Designing a nanobody against a DUF3107 domain protein

A lone tyrosine stands on a strand of the target, a DUF3107 domain-containing protein from an Acidimicrobiia bacterium. The binder is a nanobody, numbered sequentially along its chain. Every structure and binding effect here is computed, not measured.

Target: MHVRIGVVQSQKEIEVELDPNSSVKSVKRSISSDLSSGKVLWLTDSKGREVGVLASSVAYVELDPSASGRSIGFGG

Starting binder: QVQLVESGGGLVQAGGSLRLSCAASGFTSSNPSIHWYRQAPGKEREWVAAILVFFDWIHYADSVKGRFTISRDNAKNTVYLQMNSLKPEDTAVYYCNVYAKKKSKDFQHYWGQGTQVTVSS

Here is the predicted structure of the unmutated complex.
Amino acid sequence: MHVRIGVVQSQKEIEVELDPNSSVKSVKRSISSDLSSGKVLWLTDSKGREVGVLASSVAYVELDPSASGRSIGFGG
Amino acid sequence: QVQLVESGGGLVQAGGSLRLSCAASGFTSSNPSIHWYRQAPGKEREWVAAILVFFDWIHYADSVKGRFTISRDNAKNTVYLQMNSLKPEDTAVYYCNVYAKKKSKDFQHYWGQGTQVTVSS
């Protein structure tokens, strides 16, 4: 699963690849909770590394559950 | 085609209120991120507020916090900006903006035509 985060008043986009078994429902809930806290949006990538983005900096968040950087070729 | 239509602008005295609407259509995703921007004459376009529809999360610029409230009608794909305690410095053309695209890696900005808000002292 890929998560893309846009930053307000910037052309920067932060892309994080999550575990491909990640649930859209659980990821949405975690992101929603972090955004509601107003502090830091935390994501853990597929290698266990943590990525933090200030909630106040977030312009948009896109979840793409079909995106996978680990497959070579297309499973149809 | 993505279409954005702003409405609700007008002339109001300082301290007054207005409610802006942004009707969005033509998205392939039901969960766009919708923003309000404003541009005063001779100034750069300034970000005002956002709603991240997928997360039901709302975020404001410091200059409008506590005075402006963004809300959404999920059934109508319409976002509202309730503007209270208006000040002359809020005078601007207000634009609705959407980050959206069919492909997950390619976001584009879609802009409405804008609606004029004028706050007299």

Each step mutates the working design, the best binder so far, and is compared with it. The starting binder has no reliably predicted pose.

1. Q: Does L52F/H59M leave the predicted affinity intact? A: No, it drops. These CDR2 mutations enlarge a leucine and replace a polar ring with a flexible, nonpolar chain. Neither version docks convincingly, so contacts cannot explain the loss. The starting binder stays.

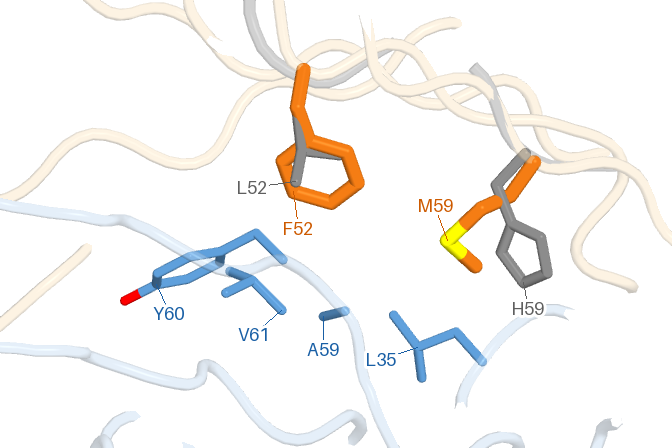
L52F/H59M near target L35, A59, Y60 and V61, with the old binder laid onto the new pose, old side chains in gray, new ones in orange and target residues in blue. Here and below, any dashes link polar atoms that lie close in one sampled model; the discussion ignores those that don't recur across predictions.

2. Q: K103L/K105R would impair predicted recognition of the target. True? A: Not true; it stays about steady. CDR3 loses one positive charge and changes the shape of another, but the pose remains uncertain. Neither mutation is kept.

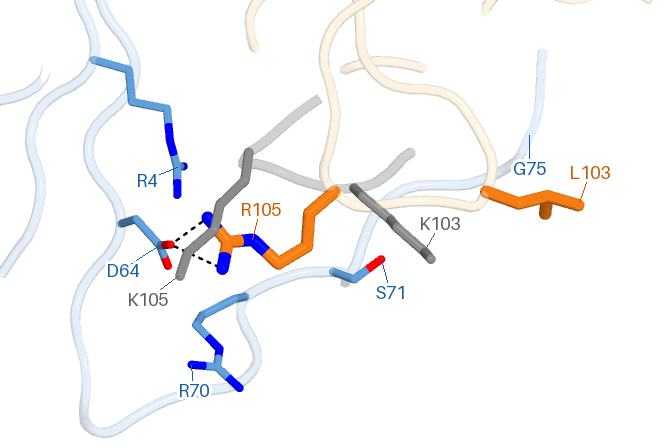
K103L/K105R near target R4, D64, R70, S71 and G75, with the old binder laid onto the new pose.

3. Q: Which direction does the modelled affinity move with F55A/Y99M? A: Downward. CDR2 and CDR3 each give up an aromatic ring, but with no dependable pose the cause stays open. The starting binder remains the working design.

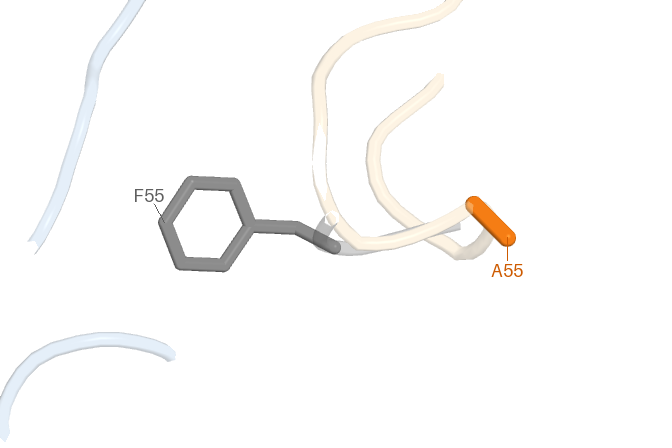
F55A, with the old binder laid onto the new pose and no target residue close enough to draw.

4. Q: In your opinion, does W57Y/F107S push the predicted affinity up or down? A: Up, by a lot, and a well-defined pose appears. In CDR2, Y57 rests against target L35 and A55 and hydrogen-bonds to the A55 backbone. In CDR3, S107 hydrogen-bonds to target E62. Both new hydroxyl groups may supply polar contacts that suit the site, though their separate shares are unknown. This becomes the working design.

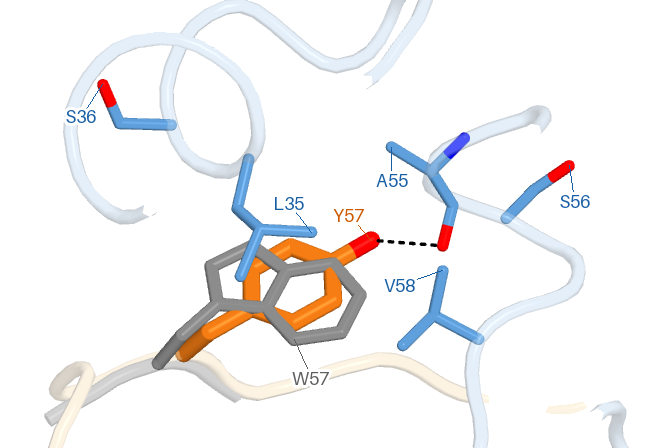
W57Y beside target L35, S36, A55, S56 and V58.

5. Q: Does Y99R/S107G preserve the computed affinity? A: No, it falls sharply. In CDR3, Y99 lies against target Y60, and both Y99 and S107 hydrogen-bond to target E62. R99 keeps contact with Y60 and forms salt bridges to target E13 and E62, while G107 only grazes E62. Binder Y57 also stops packing against target A55. Exposed salt bridges often gain little over contact with water, so these may not repay the lost hydroxyl bonds. The pair is dropped.

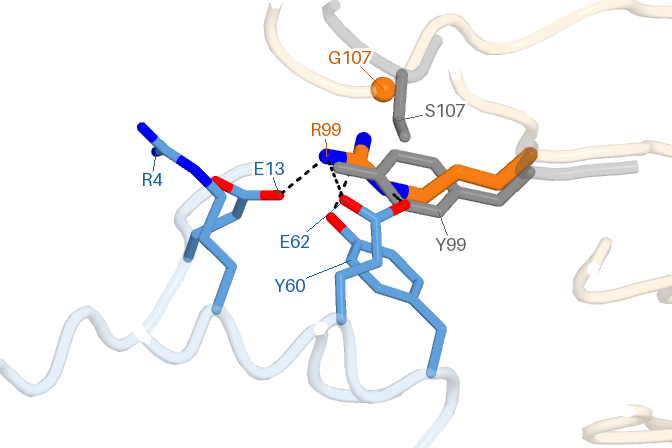
Y99R/S107G among target R4, E13, Y60 and E62.

6. Q: H109V would impair modelled recognition. True? A: True. The CDR3 histidine leans on target Y60, whereas valine finds no lasting contact. The pose shifts, bringing binder K101 against target E62 and breaking binder Y99's hydrogen bond to it. Valine is probably too short to replace a ring here, and H109 stays.

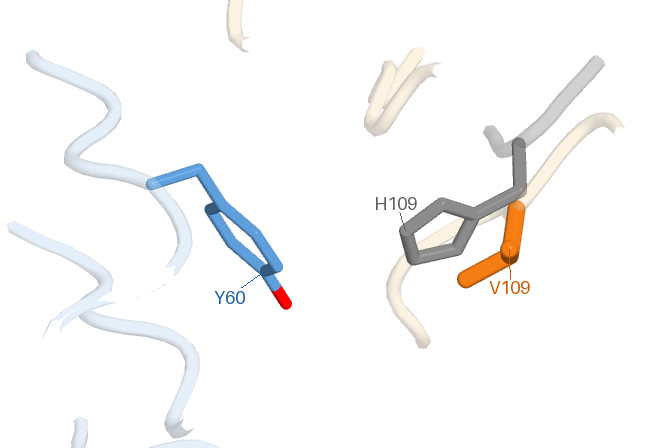
H109V next to target Y60.

7. Q: Which way does the predicted affinity go with H35I/Y99F? A: Steeply downward. H35, in CDR1, touches target A59 and hydrogen-bonds to its backbone; I35 meets target Y60 instead. F99 packs against target R4, Y60 and E62 but lacks the hydroxyl to bond with E62. Binder Y57 loses its hold on target A55, and binder L52 trades target A59 for V61. Although binder H109 gains a hydrogen bond to Y60, the nonpolar replacements seem to unsettle the fit. Neither is kept.

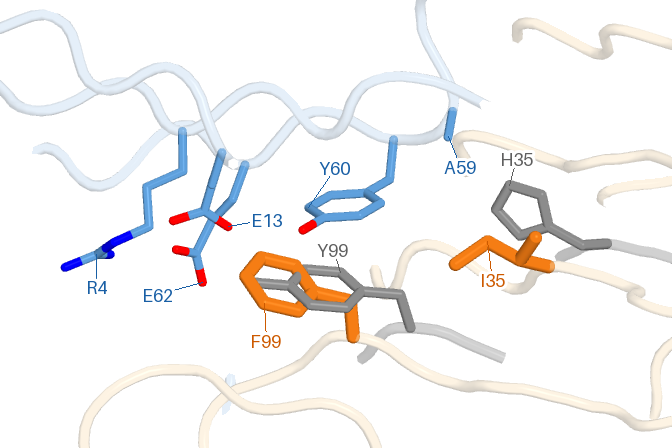
H35I/Y99F among target R4, E13, A59, Y60 and E62.

8. Q: Would you expect L52H/Y99L to push affinity up or down? A: Far down, in the prediction. Binder L52 nestles against target A59 and Y60, and binder Y99 links target Y60 and E62. With a polar ring at the first position and no ring or hydroxyl at the second, the pose becomes unreliable. Either change could be responsible, and both are discarded.

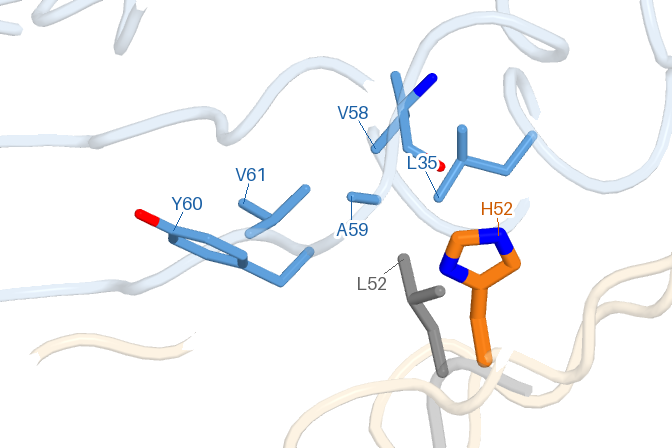
L52H near target L35, V58, A59, Y60 and V61.

9. Q: Does N31S leave the modelled affinity intact? A: No, it drops. The CDR1 asparagine hydrogen-bonds to the backbone of target V61, while serine makes no stable contact. The shorter side chain probably cannot reach the strand, so N31 stays.

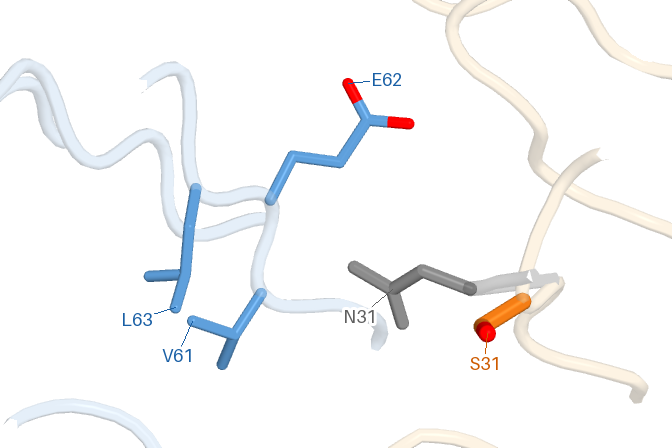
N31S beside target V61, E62 and L63.

10. Q: N31K/F55W would impair predicted recognition. True? A: Not true; it holds about level. Binder K31 loses the bond to the target V61 backbone, but W55 makes one there while keeping F55's packing against target K28, I31, L35, V61 and L63. Tryptophan's ring NH may thus stand in for the asparagine. Elsewhere, binder K101 reaches target E62 and binder S33 leaves target Y60. The working design is unchanged.

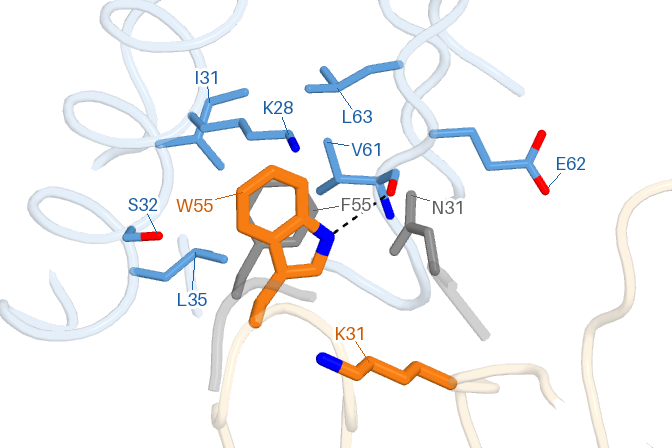
N31K/F55W among target K28, I31, S32, L35, V61, E62 and L63.

11. Q: Which direction does the computed affinity move with L52M? A: Sharply downward. Leucine's contacts with target A59 and Y60 give way to an uncertain pose. Methionine is also hydrophobic, so this lone mutation suggests that the position needs leucine's compact, branched shape. L52 stays.

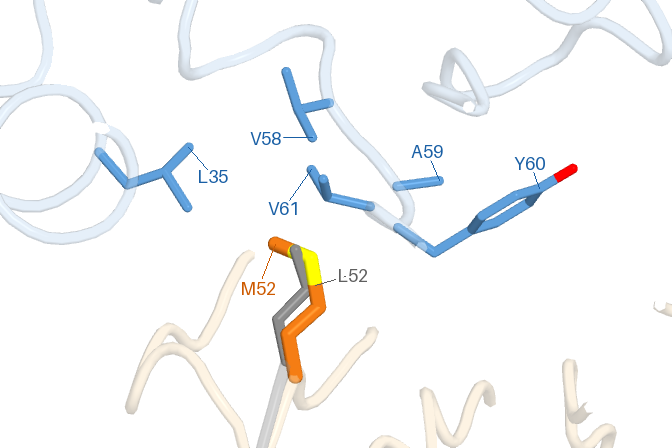
L52M near target L35, V58, A59, Y60 and V61.

12. Q: What is your view: does F54Y/K102A raise or lower the predicted affinity? A: It raises it. In CDR2, F54 touches target V24 and K28, and its backbone hydrogen-bonds to K28; Y54 keeps only the packing against K28. CDR3 position 102 has no persistent target contact as lysine or alanine. The contacts do not explain the gain, and neither mutation can be credited alone. Both enter the working design.

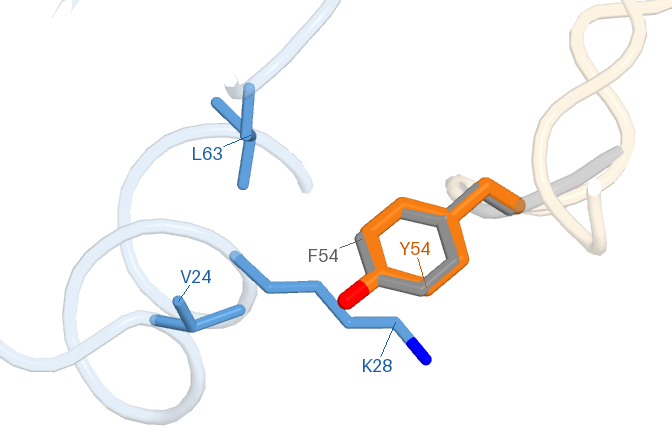
F54Y beside target V24, K28 and L63.

13. Q: Does H109W leave the modelled affinity where it is? A: No, it increases. Histidine touches only target Y60, while tryptophan covers A59 too. Binder framework residues Y37 and W47 also come to rest against target Q9. Given the loss with valine, a broad ring appears to suit this part of the strand. W109 is carried forward.

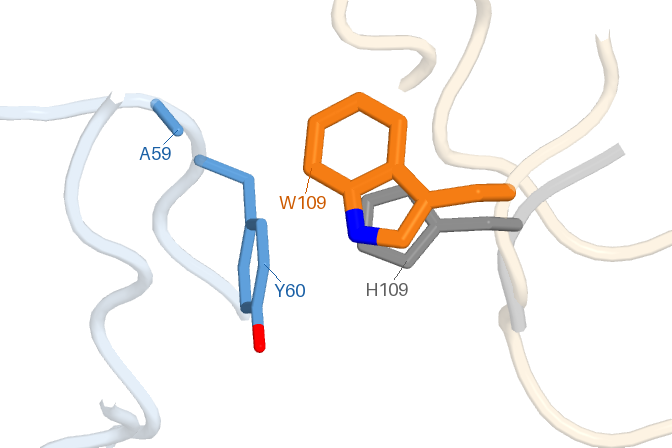
H109W beside target A59 and Y60.

14. Q: Y54L/S104G would impair computed recognition. True? A: True. L54 still touches target K28, and CDR3 position 104 has no regular contact before or after. Binder F55 picks up target S32, but binder N31 loses its bond to the target V61 backbone. A ring at 54 may seat the loops better, though glycine could also loosen CDR3. Neither mutation is retained.

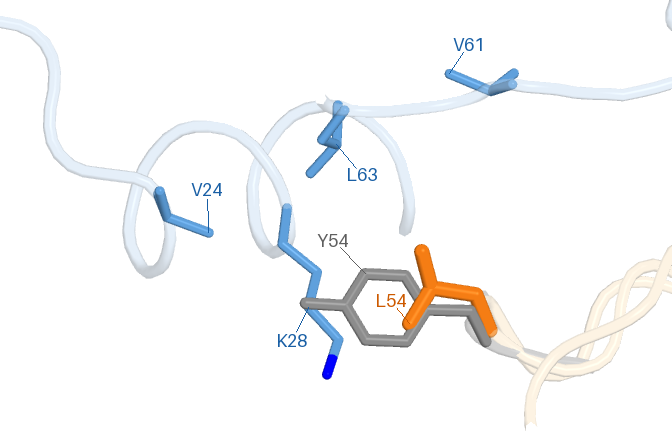
Y54L near target V24, K28, V61 and L63.

15. Q: Where does the predicted affinity go with Y54S/F55T? A: Far downward. Binder Y54 lies along target K28, and binder F55 fills a largely nonpolar patch formed by target K28, I31, L35 and V61. Small polar side chains probably leave this patch uncovered, and no trustworthy pose remains. Both rings stay.

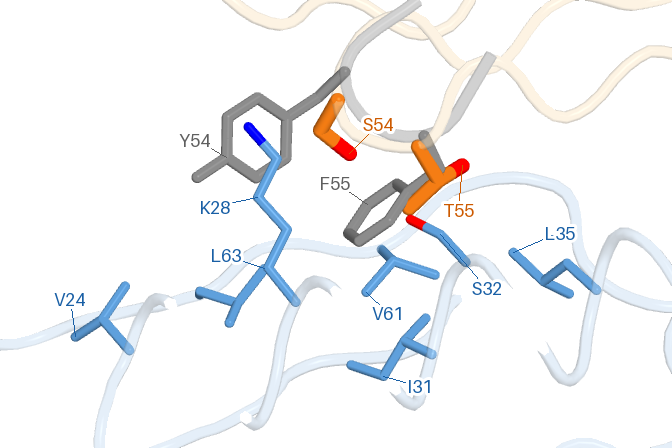
Y54S/F55T near target V24, K28, I31, S32, L35, V61 and L63.

16. Q: Do you think L52Y/F55W pushes the modelled affinity up or down? A: Down, heavily. Binder L52 sits against target A59 and Y60, and binder F55 in the nonpolar patch, but with both enlarged the binder no longer docks convincingly. Since W55 is tolerated in step 10 and L52 replacements keep faring poorly, Y52 is the likelier cause. The pair is set aside.

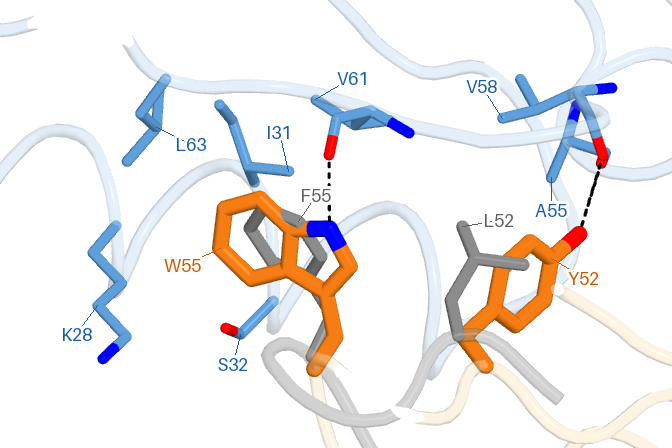
L52Y/F55W near target K28, I31, S32, A55, V58, V61 and L63.

17. Q: Does Y57I leave the predicted affinity intact? A: No, it falls a long way. Isoleucine touches target L35 and S36 but gives up tyrosine's packing and backbone bond at target A55. Binder W47 and H59 lose hydrogen bonds to target Q9 and S56, respectively, and binder L52 leaves target Y60. Tyrosine's reach and hydroxyl appear to anchor more than its own corner, so Y57 stays.

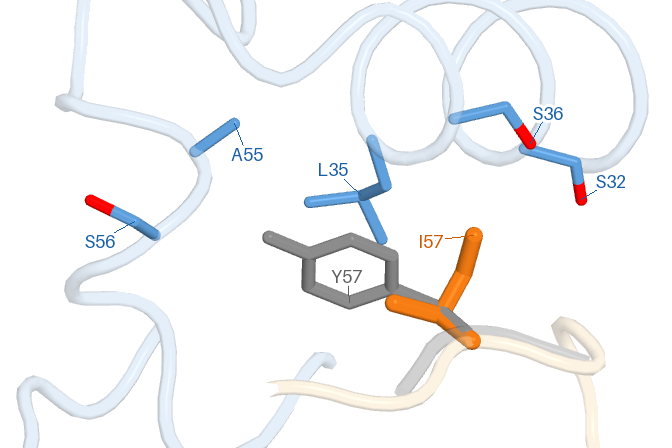
Y57I beside target S32, L35, S36, A55 and S56.

The best design is the one from step 13, carrying F54Y/W57Y/K102A/S107 in place of F107/H109W, and it is predicted to bind far better than the start, with a well-defined interface.

Final binder: QVQLVESGGGLVQAGGSLRLSCAASGFTSSNPSIHWYRQAPGKEREWVAAILVYFDYIHYADSVKGRFTISRDNAKNTVYLQMNSLKPEDTAVYYCNVYAKAKSKDSQWYWGQGTQVTVSS

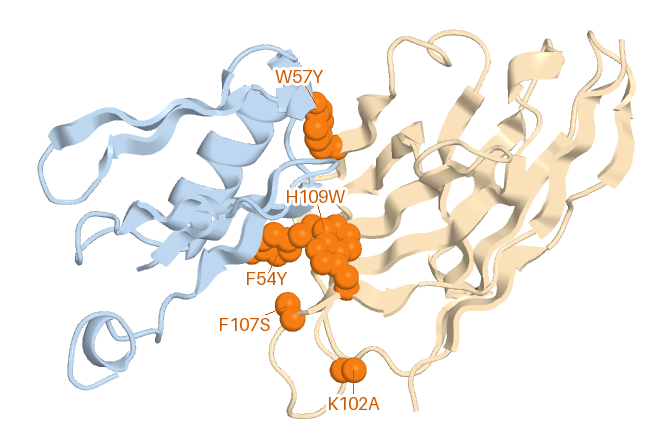
The final complex, with the target in pale blue, the binder in pale orange and side chains that differ from the start as orange spheres.

The predictions favor a binder that surrounds target A59 and Y60 with a branched leucine at 52 and a broad ring, tryptophan, at 109, supported by S33 and Y99. They favor tyrosine at 57 to touch target L35 and bond to the A55 backbone. Aromatic rings appear to suit 54, along target K28, and 55, against target I31, L35 and V61, although those positions change only in paired mutations.

Polar groups complete the modelled interface. Binder N31, H35 and H59 bond to the target backbone at V61, A59, and S56 and V58, respectively. Binder S107 bonds to target E62, and binder Y99 now bonds to target R4 while packing against Y60 and E62. Framework Y37, R45 and W47 meet target Q9.

The predictions argue against replacing binder L52, shrinking the rings at 54, 55, 57 or 109, or removing a hydrogen bond to the target backbone without a substitute. Extra salt bridges or nonpolar contacts are no assurance of better predicted binding when they cost existing hydrogen bonds.